A nanobody against a Thermoplasmatales deaminase-reductase domain protein

The target is a bacterial bifunctional deaminase-reductase C-terminal domain-containing protein from unclassified Thermoplasmatales.

Target sequence: MPSRPYIIINVAQSLNGMIAGSMGSRVSISCEEDLKRVDGIRRSVDAILVGANTVINDNPSLTIRGKTGQGPLRIVLDNLLRIPDGSKILDGNVETIIFTSRKDRIIPNARMVVLDEADLQMSNVMEQIYGMGVRRILVEGGRTVINELLTTGLCDEFYVYEGNIIIHDGLPLFQPNKDLRDIVIRKTIIGNGVLYRLDCDKIKGE

Starting nanobody, numbered sequentially along the chain: DVQLVESGGGLVQPGGSLRLSCAASESILSGDAMAWYRQGPGEQRELVAVIFTNGNINYADSVKGRFTISRDNAKNMVYLLMSNLRPEDTAVYYCNRIPGRPWGQGTQVTVSS

Predicted complex (target, then binder):
Amino acid sequence: MPSRPYIIINVAQSLNGMIAGSMGSRVSISCEEDLKRVDGIRRSVDAILVGANTVINDNPSLTIRGKTGQGPLRIVLDNLLRIPDGSKILDGNVETIIFTSRKDRIIPNARMVVLDEADLQMSNVMEQIYGMGVRRILVEGGRTVINELLTTGLCDEFYVYEGNIIIHDGLPLFQPNKDLRDIVIRKTIIGNGVLYRLDCDKIKGE
Amino acid sequence: DVQLVESGGGLVQPGGSLRLSCAASESILSGDAMAWYRQGPGEQRELVAVIFTNGNINYADSVKGRFTISRDNAKNMVYLLMSNLRPEDTAVYYCNRIPGRPWGQGTQVTVSS
């Protein structure tokens, strides 16, 4: 029986495969129609999970538009406890849980799950999230979290929105060690871009 | 610092019903997911039900269809309605946020023929 939630991965990338500009620059990739789609997924899940770099670079609220105090549980993987004290995810709007190996800093408006570094592997993190009663989880990035999920097979649905933009000198989503084929299960035009549903097993490359 | 006080436990026959209550000593933030846990004799504490702020509810497989979690944020109350109780539901029941620490004293439910 699965000891992990159902995992939906969703990320936006440029036409040339970049999820961010280099050196922390922020680039808006999604159109309004895509943002409405993502809001729909956020309403359907028990929790949203992001890595620390996503919080640092994008400062997302991870909330439902037009709702205060109502939304999925917000989860951050922050092994070294690097997210800023003023991050929107720490605003107390909806509960935030931080998985970390550090306990040397007080984080208001967040609950800490402190684990040894060896226990911060994704399979154990997902098992603990399942133990909290989370059964459906949306992962919205970043690259490190997504790649770890894919390489460990912790992926049920995987969506990539390809926005109508080419990003100069950006951070690529994929860096496979061989060519991968027949990855796209479905594609749908959304606004001025394309939504792809990708095969979790084939993108893993094994 | 929030203190949660469980009540409503008792002795009940198999097939019976009980309603557990969880009162907060401070206002429960509308942004907190709330859960019921239980610990049977010689067992580890396990999640029974969780209610998220977006209205999503999840139950342990062993109680699906028999138990109902609800919340009343205005009264700072969380409830667990237990129906069709079985001897294996015998446990101390705890209410908490997730992850659940620190723990209160809980409320004993005993299902005995």

All structures and effects on binding described here are computer predictions, not laboratory measurements.

Trial 1. T53M and N54K enter CDR2 together, and computed binding goes down sharply. In the starting design, binder T53 hydrogen-bonds to the backbone of target G71, while binder N54 bonds to the backbone of target V45 and rests against G71. The variant cannot be placed reliably. Longer side chains may fit this close approach poorly, but either substitution could be responsible.

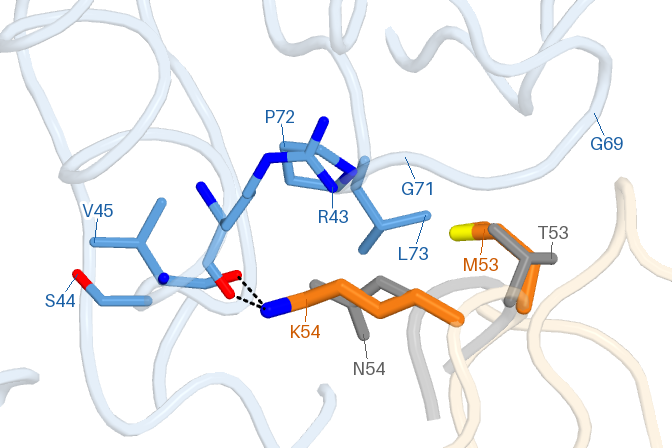
T53M and N54K near target V45, G71 and P72, with old side chains in gray, new ones in orange and target residues in blue. Each close-up shows one of several predicted models, with close polar atoms joined by dashes; some don't hold up in repeat predictions, and the text doesn't count them.

Trial 2. T53S alone ranks far lower than the starting design. Serine keeps a hydroxyl that could bond to target G71, yet no dependable complex emerges. Threonine's branched shape, which both serine and methionine lack, may help hold the loop in position.

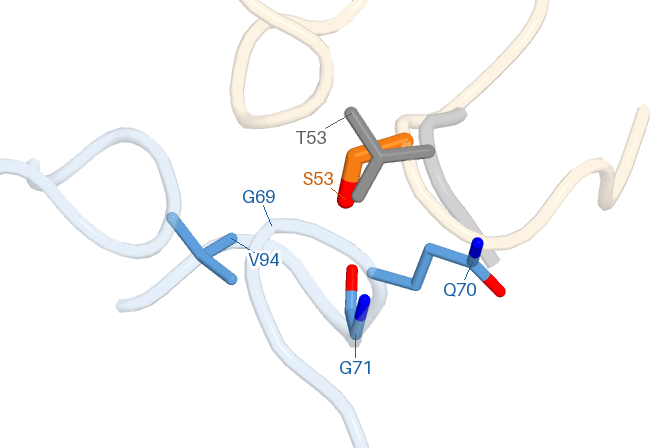
T53S overlaid on the earlier complex, near target G69, Q70, G71 and V94.

Trial 3. The pair D32P and F52P is computed to be strongly unfavorable. Binder D32, in CDR1, sits near the like-charged target E95, and F52, in CDR2, lies against target D46, G133 and V134. The variant's placement is uncertain. Losing the aromatic ring could matter, as could constraining either loop with proline.

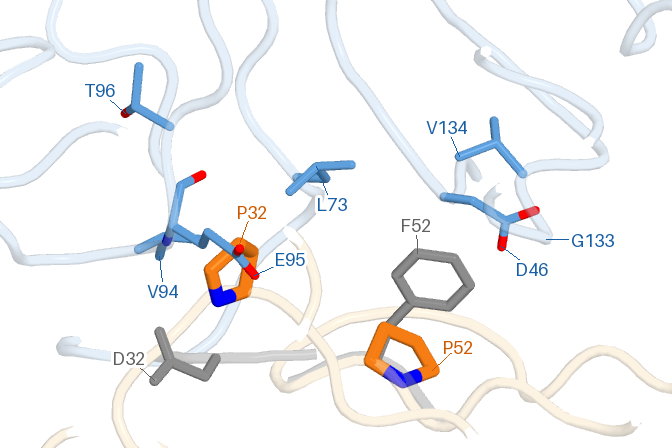
D32P and F52P overlaid on the earlier complex, near target D46, E95, G133 and V134.

Trial 4. With D32L, computed binding goes down steeply. Removing a negative charge beside target E95 should ease repulsion, yet the prediction settles on no clear arrangement. The starting contacts do not explain this result.

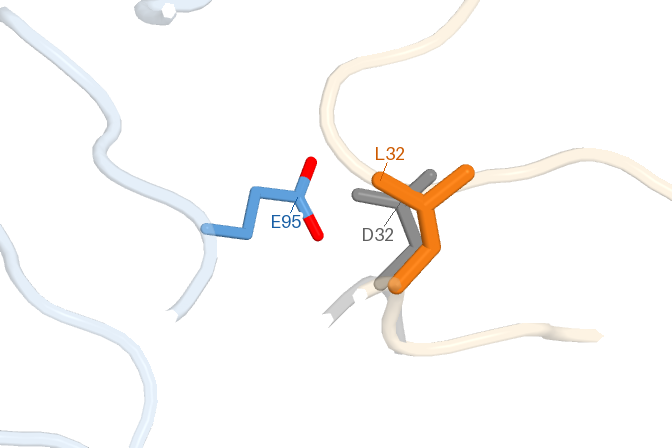
D32L overlaid on the earlier complex, beside target E95.

Trial 5. F52Y ranks much lower and leaves the binding geometry unresolved. The only addition is a hydroxyl on the binder ring that meets target D46, G133 and V134. That spot may lack room for the group, or a partner to satisfy it.

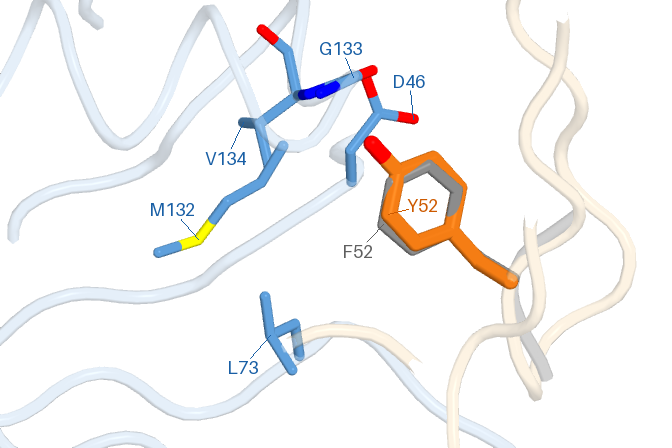
F52Y overlaid on the earlier complex, near target D46, L73, G133 and V134.

Trial 6. In CDR3, P99H is computed to be highly unfavorable. The binder's proline touches target R111 and M132, whereas the histidine variant has no trustworthy placement. A polar ring may be a poor match for methionine and the hydrocarbon stem of arginine.

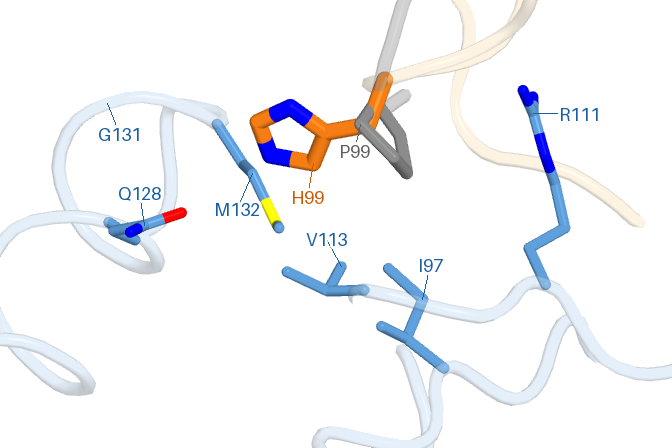
P99H overlaid on the earlier complex, near target I97, R111 and M132.

Trial 7. Combining S30L with P99D makes computed binding go down markedly, with no reliable complex. Binder S30, in CDR1, only grazes target G69. An aspartate at 99 might pair with target R111, but it would also bring charge against the nonpolar M132. That is a plausible cost, although the effect of S30L cannot be separated out.

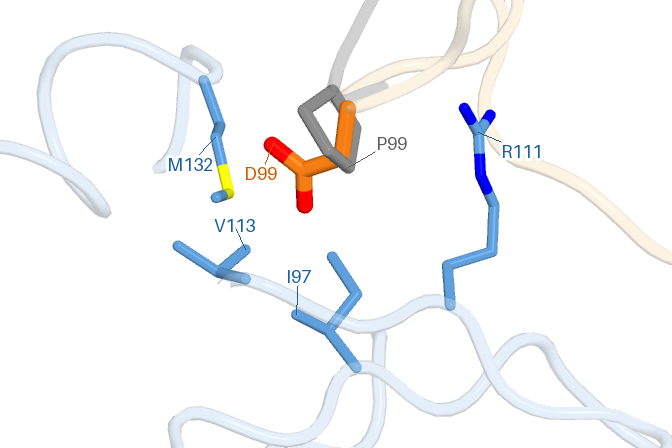
P99D overlaid on the earlier complex, near target I97, R111, V113 and M132.

Trial 8. P99L ranks far higher than the starting design. Leucine keeps proline's contacts with target R111 and M132 and also reaches target I97. Fuller coverage of this hydrophobic patch seems to outweigh the loss of a backbone hydrogen bond between binder R101 and target R111. It also suggests that the trouble with histidine and aspartate lies in their polarity more than in the removal of proline. The P99L variant becomes the working design.

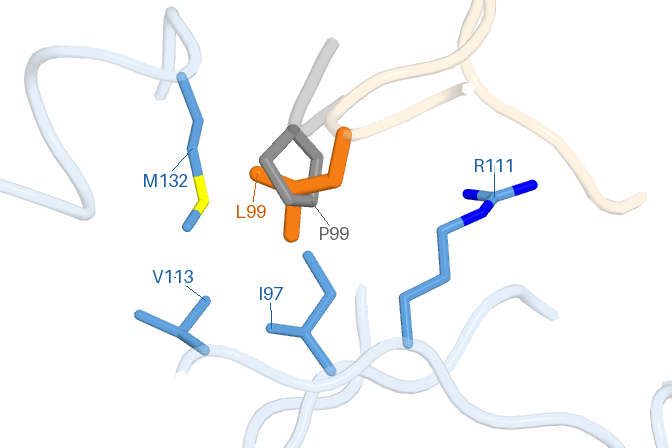
P99L near target I97, R111, V113 and M132.

Trial 9. When S30I and D32L are added, computed binding goes up. Binder I30 brushes target G69 as lightly as the serine does. At 32, the working design's aspartate forms a salt bridge with target R111 but lies close to target E95. Leucine gives up that bridge, removes the repulsion and rests against E95, which now forms a salt bridge with binder R97 in CDR3. This rearrangement may explain the gain, but neither substitution can take sole credit. Since D32L ranks far lower in trial 4, its effect appears to depend on the accompanying residues. Both substitutions join P99L in the working design.

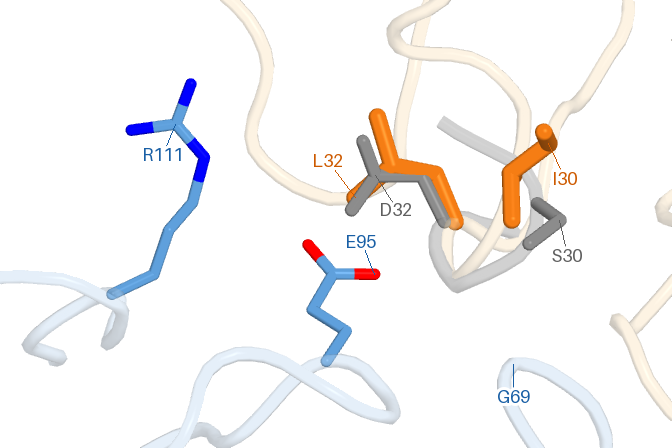
S30I and D32L near target G69, E95 and R111.

Trial 10. G31W with L99E ranks far below the working design and cannot be positioned with confidence. Binder G31 makes a backbone-to-backbone hydrogen bond with target E95, which a bulky tryptophan could disturb. Glutamate, meanwhile, puts a charge where binder L99 covers target I97 and M132. This echoes the other polar replacements at 99, though either change could do the damage.

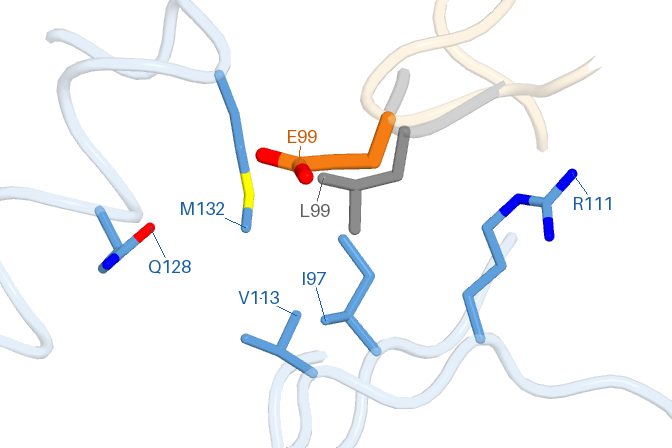
L99E overlaid on the earlier complex, near target I97, R111 and M132.

Trial 11. A33E, in CDR1, is computed to be very unfavorable. The binder's small alanine makes only glancing contact with target L73 and E95, and the variant yields no credible complex. Glutamate would probably crowd a nonpolar residue while approaching a like charge, so a light contact need not mean spare room.

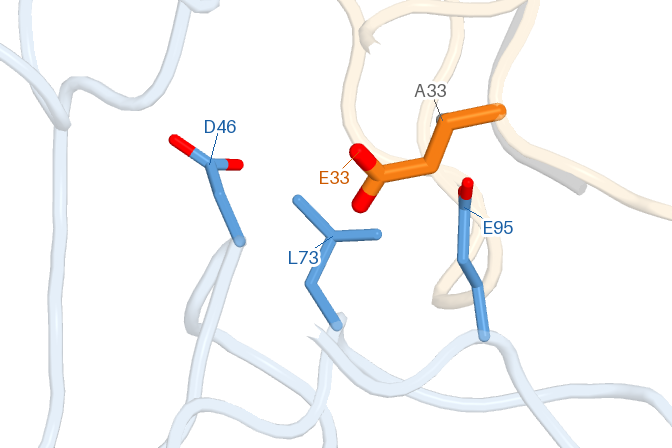
A33E overlaid on the earlier complex, near target D46, L73 and E95.

Trial 12. Under N54K and R97K, computed binding goes down substantially. Binder K54 keeps the asparagine's contacts with target V45 and G71, adds a hydrogen bond to the backbone of target R43 and touches target P72. Binder I98 also gains a backbone hydrogen bond to target R111. However, binder K97 loses arginine's salt bridge to target E95 and its packing against R111, while staying near that positive charge. Binder G31 loses its bond to E95, and binder N56 its bonds to the backbone of target S44 and V45. The new contacts apparently do not make up for the lost ones, though the blame cannot be divided between the substitutions.

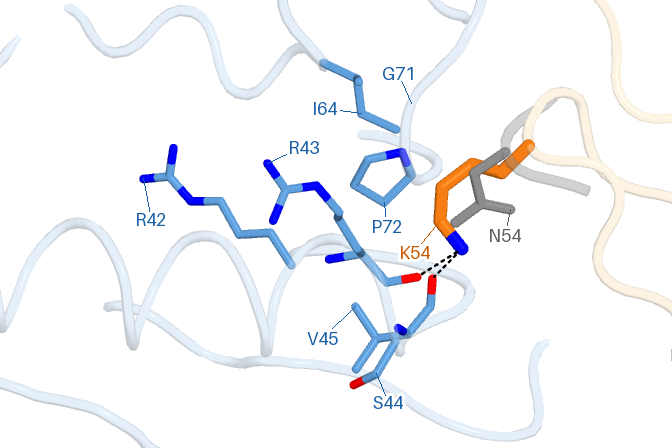
N54K near target R43, V45, G71 and P72.

Trial 13. I57T leaves computed binding essentially unchanged. Neither isoleucine nor threonine at this CDR2 position makes lasting contact with the target, which probably explains the tolerance. The working design keeps I57.

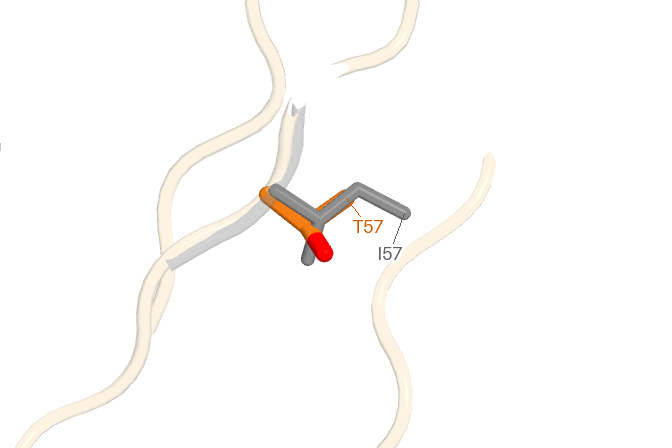
I57T, with no target residue near enough to be drawn.

Trial 14. I98H, in CDR3, ranks much lower. Binder I98 lies against target M132, and with histidine there the complex is no longer well defined. As at position 99, this surface seems to prefer an aliphatic side chain to a polar ring.

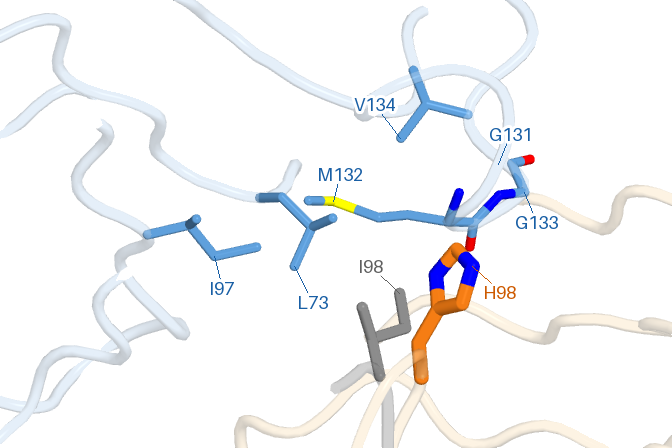
I98H overlaid on the earlier complex, near target L73, I97 and M132.

Trial 15. L32M is computed to be about neutral. Methionine leans on target E95 much as leucine does. Binder A33 gains a backbone hydrogen bond to E95 while binder R97 loses its salt bridge to it, and the two changes may offset each other. L32 stays in the working design.

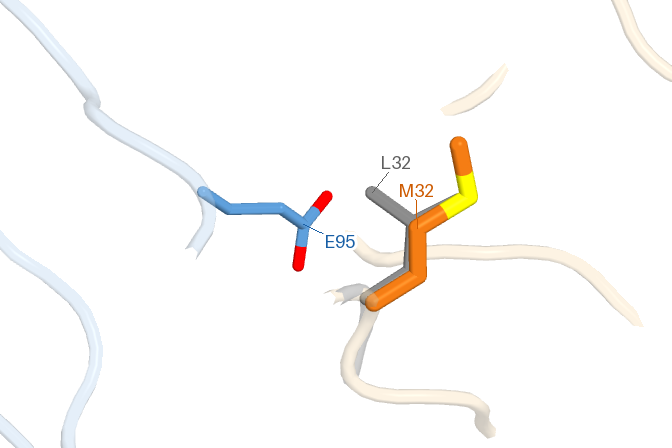
L32M beside target E95.

Trial 16. I30L together with R97S ranks lower. Binder residue 30 still just skims target G69, but the short serine at 97 makes no persistent contact, giving up both the salt bridge with target E95 and the packing against target R111. Binder A33 gains a backbone hydrogen bond to E95 and binder L99 now touches it, yet both I98 and L99 come away from target M132. The loss of that hydrophobic contact points toward R97S, although it is not tested alone.

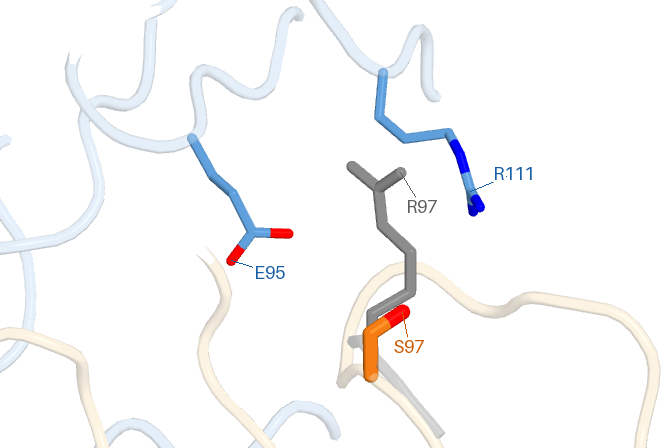
R97S near target E95 and R111.

Trial 17. N54D and N58W, both in CDR2, make computed binding go down heavily, and the variant has no convincing placement. Aspartate cannot donate a side-chain hydrogen bond as binder N54 can to the backbone of target V45. Binder N58 bonds to target D46 and the backbone of G133 while resting on R135, a compact arrangement that tryptophan is unlikely to reproduce. Either loss could account for the result.

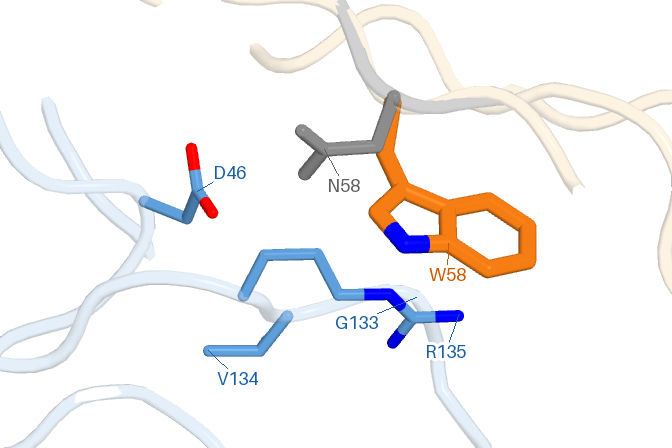
N58W overlaid on the earlier complex, near target D46, G133, V134 and R135.

The best design overall is the working design from trial 9, carrying S30I, D32L and P99L. It ranks far higher than the start, and its interface is predicted with confidence.

Final sequence: DVQLVESGGGLVQPGGSLRLSCAASESILIGLAMAWYRQGPGEQRELVAVIFTNGNINYADSVKGRFTISRDNAKNMVYLLMSNLRPEDTAVYYCNRILGRPWGQGTQVTVSS

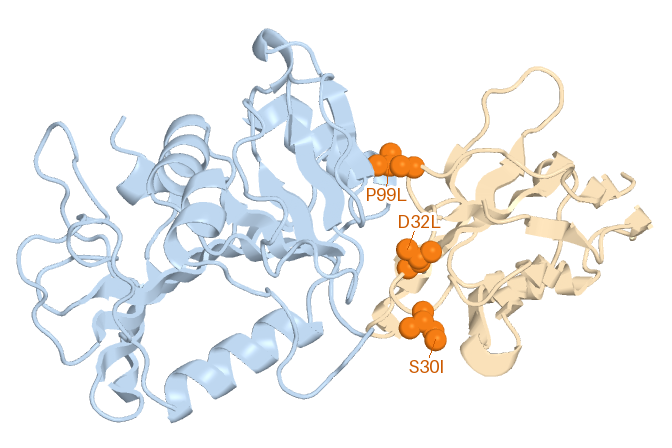
The whole final complex, with the target in pale blue, the binder in pale orange and the side chains that differ from the start as orange spheres.

The predictions favor aliphatic side chains in CDR3 against the target's hydrophobic patch: binder I98 on target M132, and binder L99 on target I97 and M132. Leucine at 99 is the one gain traced to a single substitution. Every variant with histidine or an acidic residue at these positions ranks far lower.

Around target E95, the favored arrangement is binder G31 for the backbone hydrogen bond, a small A33 and, in the final context, leucine or methionine at 32. Arginine at binder 97 reaches both target E95 and R111, and the variants that replace it rank lower, though each carries a second change. Binder positions 30 and 57 contribute little direct contact.

In CDR2, the predictions favor the original residues. Binder V50 rests on target G133, and F52 covers target D46, L73, G133 and V134. The short polar side chains of binder T53, N54, N56 and N58 supply hydrogen bonds to target D46 and to the backbone of target S44, V45, G71 and G133. On this evidence, avoid extra bulk or charge in that network, a glutamate at 33, and even the conservative substitutions F52Y and T53S, both computed to be strongly unfavorable in the starting design.